# Nanobody replacements at the surface of an XRE family regulator

The starting design is a 120-residue nanobody that sets all three CDR loops against an XRE family transcriptional regulator from the Rhizobium/Agrobacterium group. All structures and effects on binding described here are computed predictions, not laboratory measurements.

Target sequence: MSKSLSSAEHEQLIRMITRKRHAAGYTQEYVSKAIGQHQSYMAKLETGQRRLDVVEYIAISKVIGFDPAAELQVLATQFDLASFRG

Starting nanobody: DVQLVESGGGLVQAGGSLGLSCAASGTISKHYIMGWYRQAPGKQREMVATSNIFGYTNYADSAKGRFTISRDNAKNTVYLQMNSLKPEDTAVYYCNYVDLSVDSRIKRYWGQGTQVTVSS

Predicted complex (target, then binder):
């Protein structure tokens, strides 16, 4: 697995996305299909089984309706490089 | 805070049509979802249709093909066009606003509801 996929920082990103999807009332399947992915895409993402690139992140934000830049700023403020590196 | 004003409910014959509208006012967030939920007597409140500011919509299976949600972002207003109405669509319809602002300040607002009654 890549270092980022197993990181606390990746988990924080995924938890934020999960909260926004729940607040919007969208199913994992709906979001997956809306961004042109297989119906299981969001489920695998939300359980930590796959990476999320920046373009996919932006697509998800548009479907759900949250501000992708503002949420990244929050995550960046919380980011601990020393902890991430090991 | 956000205030929601619903209109358009009423009594209609089965097979008929009815339009609902909901205007949001107050402190409107840059990112939000508006939509419609309904609650029939003795049942849980259920989603009918939602729309986000980017135009993505979500419909309950019971609404697909018969109901259309639309929005006017300049007026912070959503509309629900309900066609081919059935007696089982009888319910109080509630406008819903979900603030998707940054961090943990996700907050939901509800209208007072408007009665829709479909007679056979």
């Amino acid at each position: 697995m890549s270092k980022s996929l197993s990181s606390a920082e990746h988990e924080q990103l995924i938890r934020m996305i999960t909260r926004k999807r729940h607040a919007a009332g969208y199913t994992q399947e709906y979001v997956s299909k809306a961004i042109g992915q297989h119906q299981s895409y969001m489920a695998k993402l939300e359980t930590g089984q796959r990476r999320l690139d920046v373009v996919e992140y932006i697509a998800i934000s548009k479907v759900i309706g949250f501000d992708p830049a503002a949420e990244l700023q929050v995550l960046a403020t919380q980011f601990d490089l020393a902890s991430f590196r090991g | 805070d956000v205030q929601l004003v619903e209109s358009g409910g009423g009594l209609v014959q089965a097979g008929g049509s009815l339009g609902l509208s909901c205007a949001a006012s107050g402190t409107i967030s840059k990112h939000y979802i508006m939509g419609w939920y309904r609650q029939a007597p003795g049942k849980q409140r259920e989603m009918v249709a939602t729309s986000n500011i980017f135009g993505y919509t979500n419909y309950a299976d019971s609404a697909k093909g018969r109901f259309t949600i639309s929005r006017d972002n300049a007026k912070n207003t959503v509309y629900l066009q309900m066609n081919s109405l059935k007696p089982e669509d009888t319910a109080v319809y509630y406008c819903n606003y979900v603030d998707l602002s940054v961090d943990s300040r996700i907050k939901r607002y509800w209208g007072q509801g408007t009665q829709v009654t479909v007679s056979s």

Numbering is sequential along each chain and follows no antibody scheme. CDR1 touches the target's Ala24 and its Gly65–Asp67 loop. CDR2 spans the target's Tyr26 and Tyr30 and the helix end at Lys62 and Val63, while CDR3 lies along the target's helical Lys20 and Ala23 and reaches Gly65 and Ala70. Each trial alters the best nanobody so far, called the parent sequence.

1. What does Asn52Ile do in CDR2, where asparagine hydrogen-bonds to the target backbone at Lys62 and Val63 and rests on Gly65? The replacement is predicted to be deleterious and is dropped. No reliable pose emerges, but isoleucine has no side-chain hydrogen-bond donor, so losing those bonds is a likely cause.

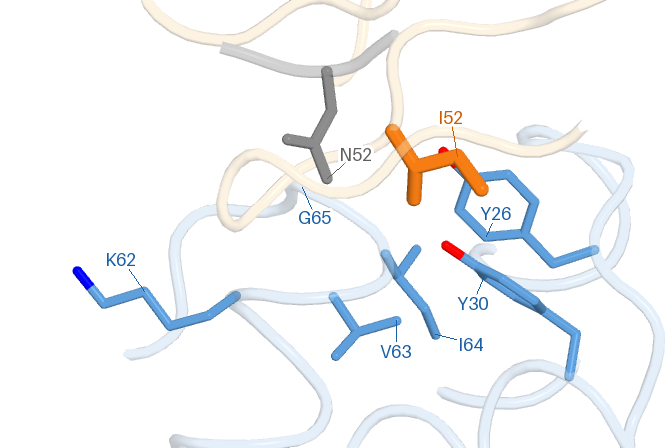
Asn52Ile is overlaid on the parent pose, with the old side chain gray, the new one orange and target residues, including Lys62, Val63 and Gly65, blue. Only one of the repeated predictions is pictured each time, with dashes for its possible hydrogen bonds; the text counts only contacts that most of the models share.

2. How do Asn52Trp, Thr57Tyr and Leu100Asn fare together? Asn52 bonds to the target's helix end, Thr57 bonds through its backbone to target Tyr30, and Leu100 does likewise to Lys20 while touching Gly65. The variant is a poorer predicted binder. Its placement is uncertain; tryptophan may crowd the helix end, though any of the replacements could contribute.

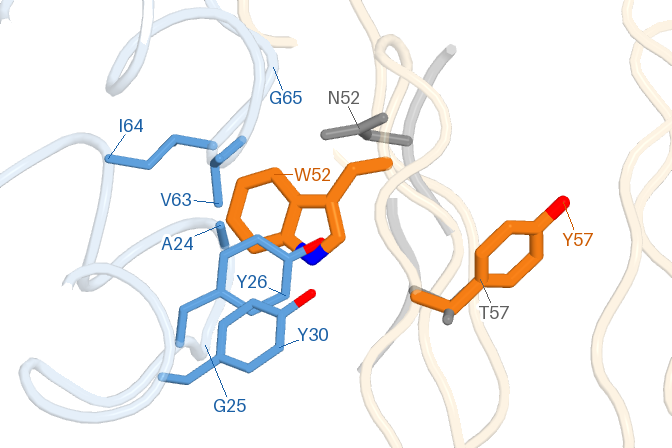
Asn52Trp and Thr57Tyr are overlaid on the parent pose near target Tyr26, Tyr30 and Val63.

3. What follows from Ile33Arg and Ile106Lys, given that Ile33 touches target Ala24 and Ile106 lies against Lys20 and Ala23? The pair is predicted to be deleterious. There is no dependable pose to inspect, but positive charge at binder position 106 could be repelled by the target's Arg19 and Lys20, and arginine may fit badly beside Ala24.

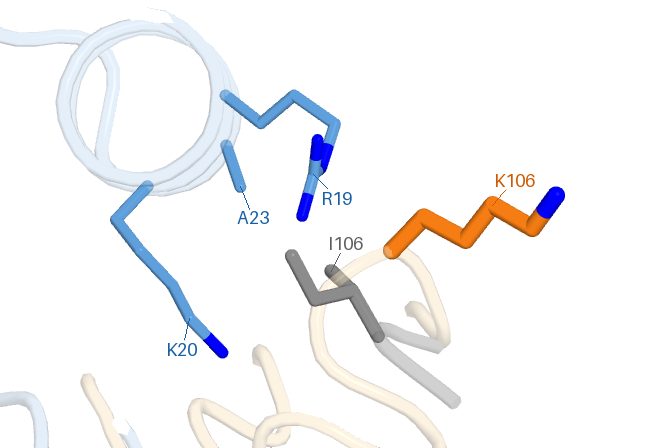
Ile106Lys is overlaid on the parent pose beside target Arg19, Lys20 and Ala23.

4. What happens with His31Phe and Tyr56Phe? His31 lies on the target's Gly65, Phe66 and Asp67, and Tyr56 on its Lys62 and Val63. This is a better predicted binder and becomes the parent sequence. Phe31 retains the Phe66 and Asp67 contacts, while Phe56 keeps its packing and adds a backbone hydrogen bond to target Tyr26. Binder Asn58 also gains a bond to the backbone of target Gly25. Less polar rings may suit these patches, although neither replacement is tested alone.

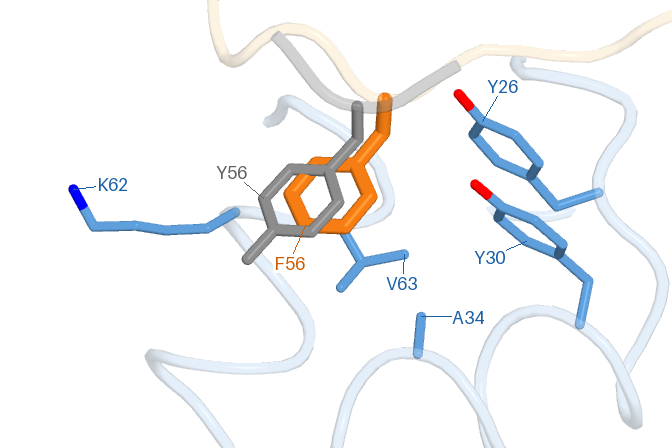
Tyr56Phe is shown with target Tyr26, Lys62 and Val63.

5. How does the interface respond to Phe31Lys, Phe54Glu and Thr57Trp? Phe31 contacts target Phe66 and Asp67, Phe54 covers Lys62 and Gly65, and the Thr57 backbone bonds to Tyr30. The combination is predicted to be deleterious. It cannot be placed with confidence. Although the target offers opposite charges nearby, charged side chains may be inadequate substitutes for flat rings here.

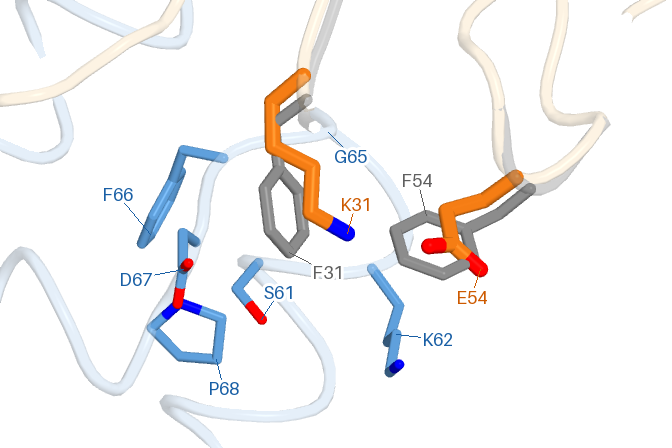
Phe31Lys and Phe54Glu are shown near target Lys62, Gly65, Phe66 and Asp67.

6. What is the effect of Val102Lys, at a CDR3 position touching the target's helical Ala70 and Glu71? The result is a far poorer predicted binder. With no trustworthy pose, the reason is an inference: this spot may prefer compact, nonpolar packing to a long charged chain, despite the neighboring glutamate.

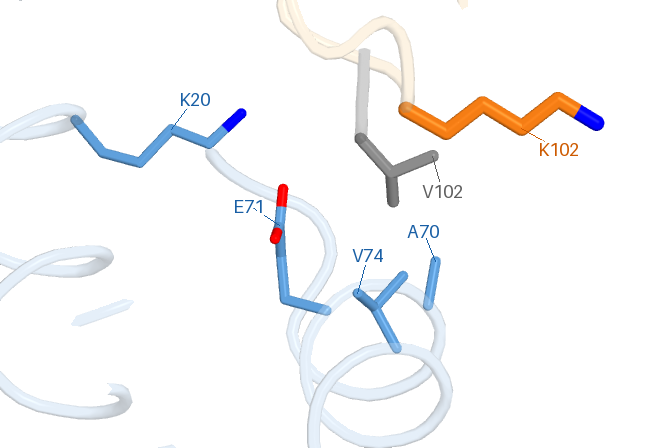
Val102Lys is overlaid on the parent pose among target Lys20, Ala70, Glu71 and Val74.

7. What comes of Ile33Asn, Asn58Ile and Ile106Asp? Ile33 touches target Ala24, Asn58 bonds to the Gly25 backbone and meets Tyr26, and Ile106 rests on Lys20 and Ala23. The set is predicted to be beneficial and is carried forward. Asn33 hydrogen-bonds to target Tyr26 and the Ile64 backbone, Ile58 lies against Tyr26 and Tyr30, and binder Thr50 now touches Tyr26. Asp106 keeps the old packing and forms salt bridges with target Arg19 and Lys20. Charge pairing and the new hydrogen bonds plausibly help, in unknown proportions.

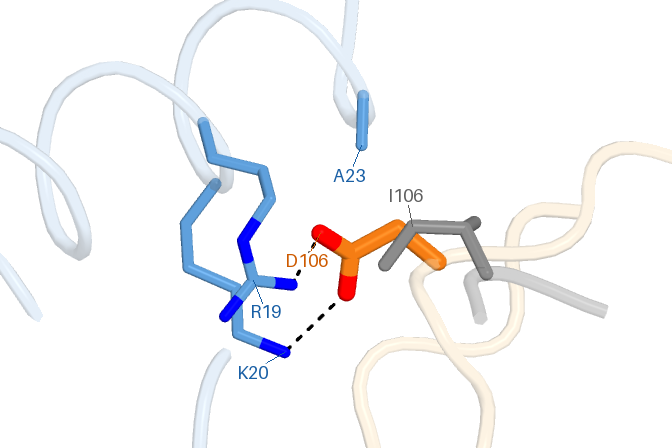
Ile106Asp is shown with target Arg19, Lys20 and Ala23.

8. What if Ile58Asn and Asp106Ile restore the earlier residues while Asn33 stays? Ile58 currently meets target Tyr26 and Tyr30, and Asp106 pairs with Arg19 and Lys20. The reversal is predicted to be deleterious, so the parent sequence stands. Asn58 recovers its bond to target Gly25, but the salt bridges and the contacts from position 58 to Tyr30 and from Thr50 to Tyr26 disappear. At least one of Ile58 and Asp106 therefore appears to contribute.

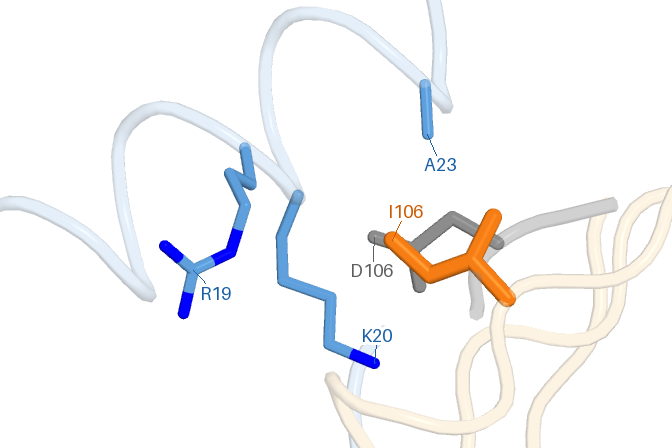
Asp106Ile is shown beside target Arg19, Lys20 and Ala23.

9. How do Phe54Tyr and Leu100Asn affect the design? Phe54 covers target Lys62 and Gly65, while Leu100 contacts Gly65 and Phe66 and bonds through its backbone to Lys20. Together they give a far poorer predicted binder. Tyr54 preserves the ring's contacts, whereas Asn100 keeps only the backbone bond. Lost nonpolar packing at position 100 is the likelier explanation, though a cost from the added hydroxyl remains possible.

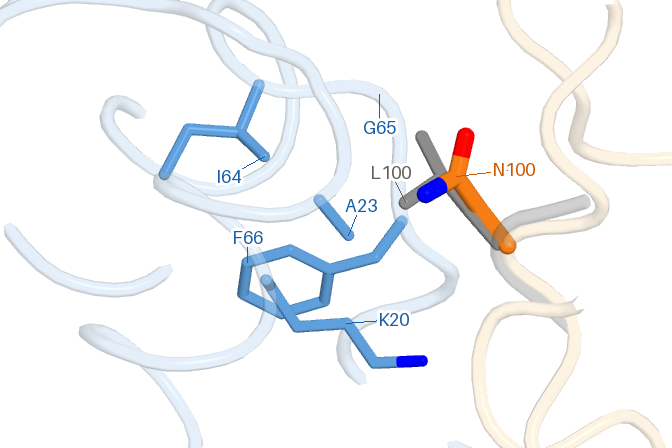
Leu100Asn is shown with target Lys20, Gly65 and Phe66.

10. What do Phe31Lys and Phe54Pro do, where the first ring touches target Phe66 and Asp67 and the second Lys62 and Gly65? They are predicted to be strongly deleterious. The complex has no well-defined arrangement. Removing both rings probably strips packing from the target loop, and proline may also distort CDR2.

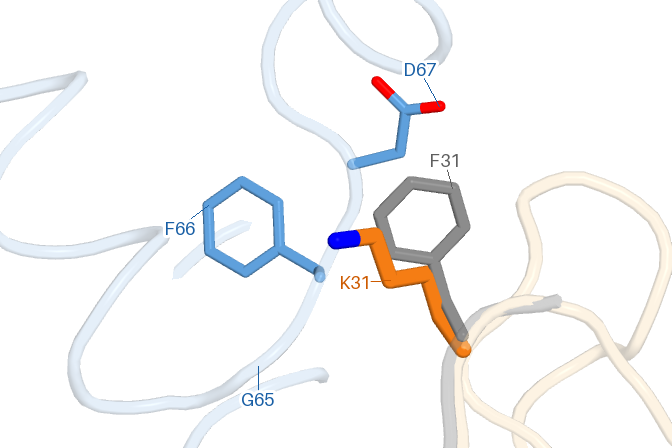
Phe31Lys is shown near target Gly65, Phe66 and Asp67.

11. What about Phe31Asn with Asn52Trp? Phe31 rests on target Phe66 and Asp67, and Asn52 bonds to the Lys62 and Val63 backbone. This variant is a far poorer predicted binder. Its contacts cannot be assigned reliably, but the outcome fits the idea from trial 1 that position 52 needs a small hydrogen-bonding side chain. Losing Phe31 may add to the cost.

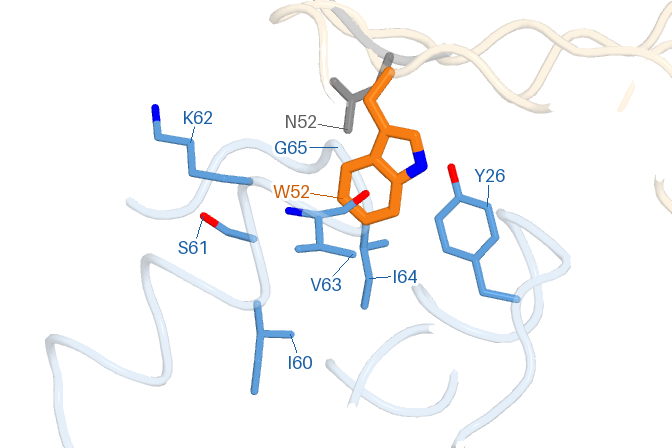
Asn52Trp is overlaid on the parent pose near target Tyr26, Lys62, Val63 and Gly65.

12. How does Leu100Tyr compare with the leucine, which touches target Gly65 and Phe66 and bonds through its backbone to Lys20? It is predicted to be neutral, and leucine stays. Tyr100 bonds to the target backbone at Lys20 and Ala24 and contacts Lys20, Ile64, Gly65 and Phe66. Binder Arg108 gains packing against target Ala23 as Asp106 loses it. The site seems to accommodate a large ring, but the contacts do not explain the lack of improvement.

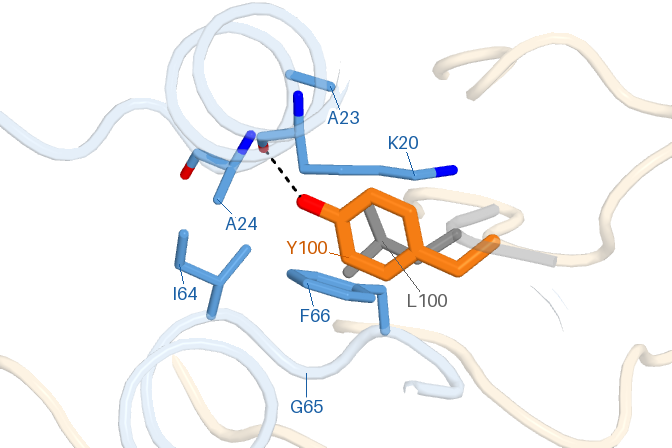
Leu100Tyr is shown among target Lys20, Ala24, Ile64 and Phe66.

13. Where do Phe31Asn, Phe54His and Val102His lead? The two rings cover the target's Lys62 and Gly65–Asp67 loop, and Val102 meets Ala70, Glu71 and Val74. They are predicted to be deleterious as a group. Asn31 bonds to the target's Gly65 backbone but leaves Phe66, and His54 keeps its packing and bonds to the Phe66 backbone. His102 bonds through its own backbone to Glu71 and packs only against Val74. The added hydrogen bonds may not repay the lost nonpolar contact.

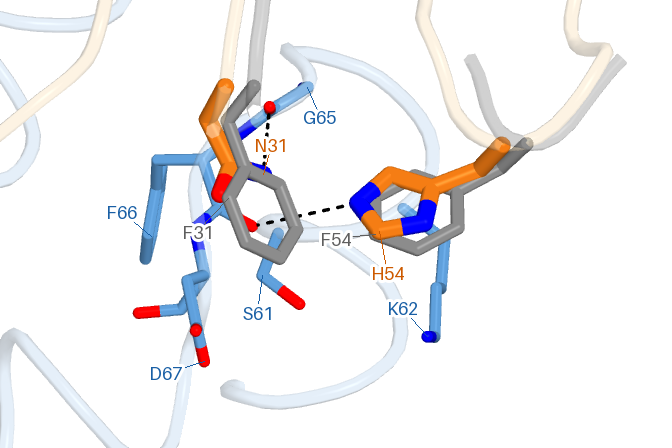
Phe54His and Phe31Asn are shown with target Lys62, Gly65, Phe66 and Asp67.

14. What results from Thr50Leu and Leu100Met? Thr50 touches and hydrogen-bonds to target Tyr26, and the Leu100 side chain lies on Gly65 and Phe66. The pair is predicted to be beneficial and enters the parent sequence. Leu50 touches target Gly25, Met100 keeps leucine's contacts and adds packing against Lys20 and Ala24, and the backbone of binder Asn52 gains a bond to Tyr26. Flexible methionine may fill the space between target helix and loop more fully, though Leu50 could also account for the gain.

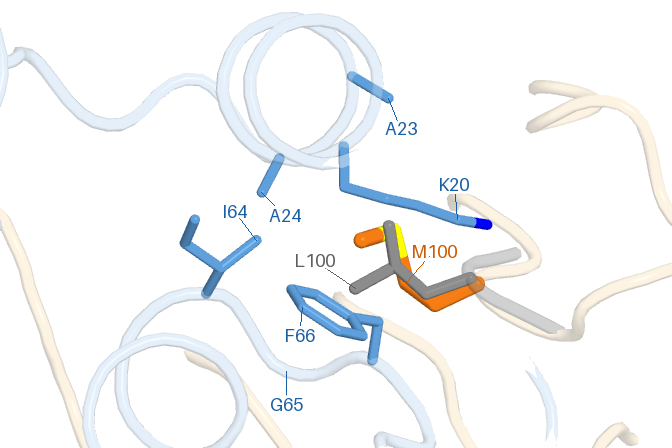
Leu100Met is shown among target Lys20, Ala24, Gly65 and Phe66.

15. What does Ile58Gln do where isoleucine lies against target Tyr26 and Tyr30? It yields a better predicted binder and is kept. Gln58 retains both contacts and hydrogen-bonds to the target backbone at Gly25 and Thr27, as well as to the Thr27 side chain. Binder Leu50 gains contact with Tyr26, while Val102 loses Val74. Glutamine apparently combines the packing reach of isoleucine with the hydrogen bonding of asparagine.

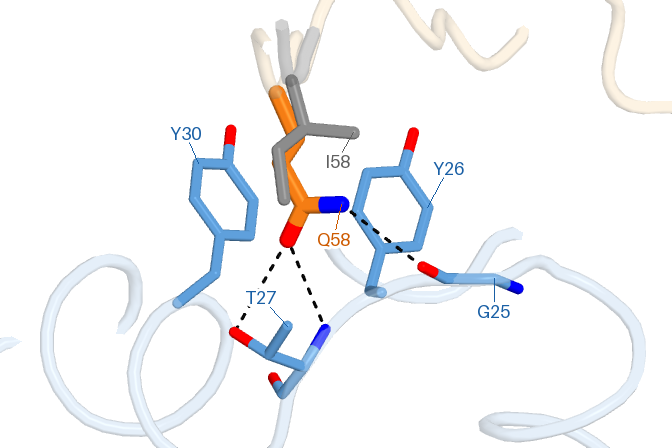
Ile58Gln is shown with target Gly25, Tyr26, Thr27 and Tyr30.

16. How do Asn33Trp, Leu50Met and Val98Leu fare? Asn33 bonds to the target's Ile64 backbone, Leu50 touches Gly25 and Tyr26, and Val98 touches Ala23. The set is predicted to be strongly deleterious and is discarded. Trp33 keeps the bond and presses against Ala24, Tyr26 and Ile64, and Leu98 still meets Ala23, but Met50 has no lasting contact. Despite gains at binder Phe31 and Thr57, both Asn52 and Phe54 leave target Gly65, and Asn52 loses its Tyr26 bond. The added bulk may displace CDR2.

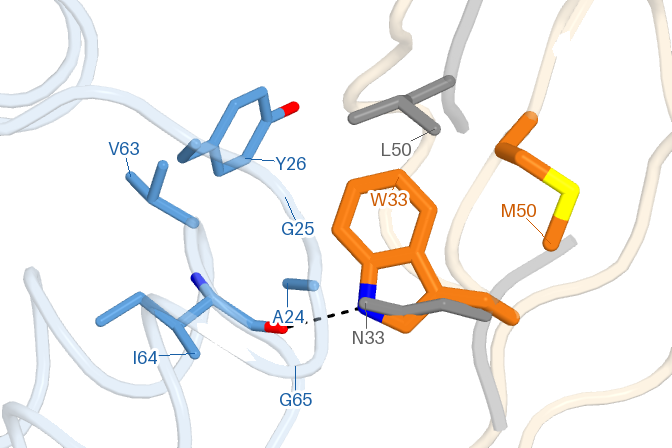
Asn33Trp and Leu50Met are shown near target Ala24, Gly25, Tyr26 and Ile64.

The best design comes from trial 15 and is a far better predicted binder than the start, with a confidently modelled interface. It carries His31Phe, Ile33Asn, Thr50Leu, Tyr56Phe, Asn58Gln, Leu100Met and Ile106Asp.

Final nanobody: DVQLVESGGGLVQAGGSLGLSCAASGTISKFYNMGWYRQAPGKQREMVALSNIFGFTQYADSAKGRFTISRDNAKNTVYLQMNSLKPEDTAVYYCNYVDMSVDSRDKRYWGQGTQVTVSS

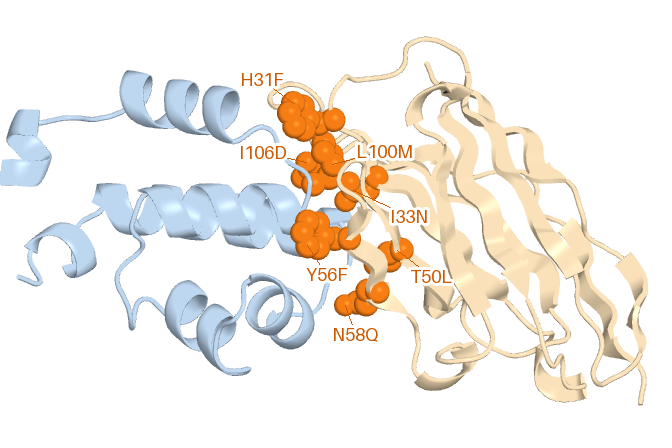
The final complex is shown with the target pale blue, the binder pale orange and side chains that differ from the start as orange spheres.

The predictions favor a binder that offers amide side chains to this target's exposed backbone: Asn52 at target Lys62 and Val63, Gln58 at Gly25 and Thr27, and Asn33 at Ile64. Around them, they favor nonpolar packing from phenylalanines at binder positions 31, 54 and 56, leucine at 50, a sizable residue such as methionine at 100 and compact valine at 102. An acidic residue at binder position 106 complements target Arg19 and Lys20. Single replacements support Asn52, Gln58 and Val102 directly, while the other preferences rest mainly on combinations.

The predictions disfavor nonpolar or bulky residues at binder position 52 and lysine at 102. Less certainly, they disfavor positive charge at 106, large residues at 33, and trading the packing at 31, 54 or 100 for charged or small polar side chains. Added hydrogen bonds look most useful when the existing packing is preserved, and even then they do not guarantee a predicted gain.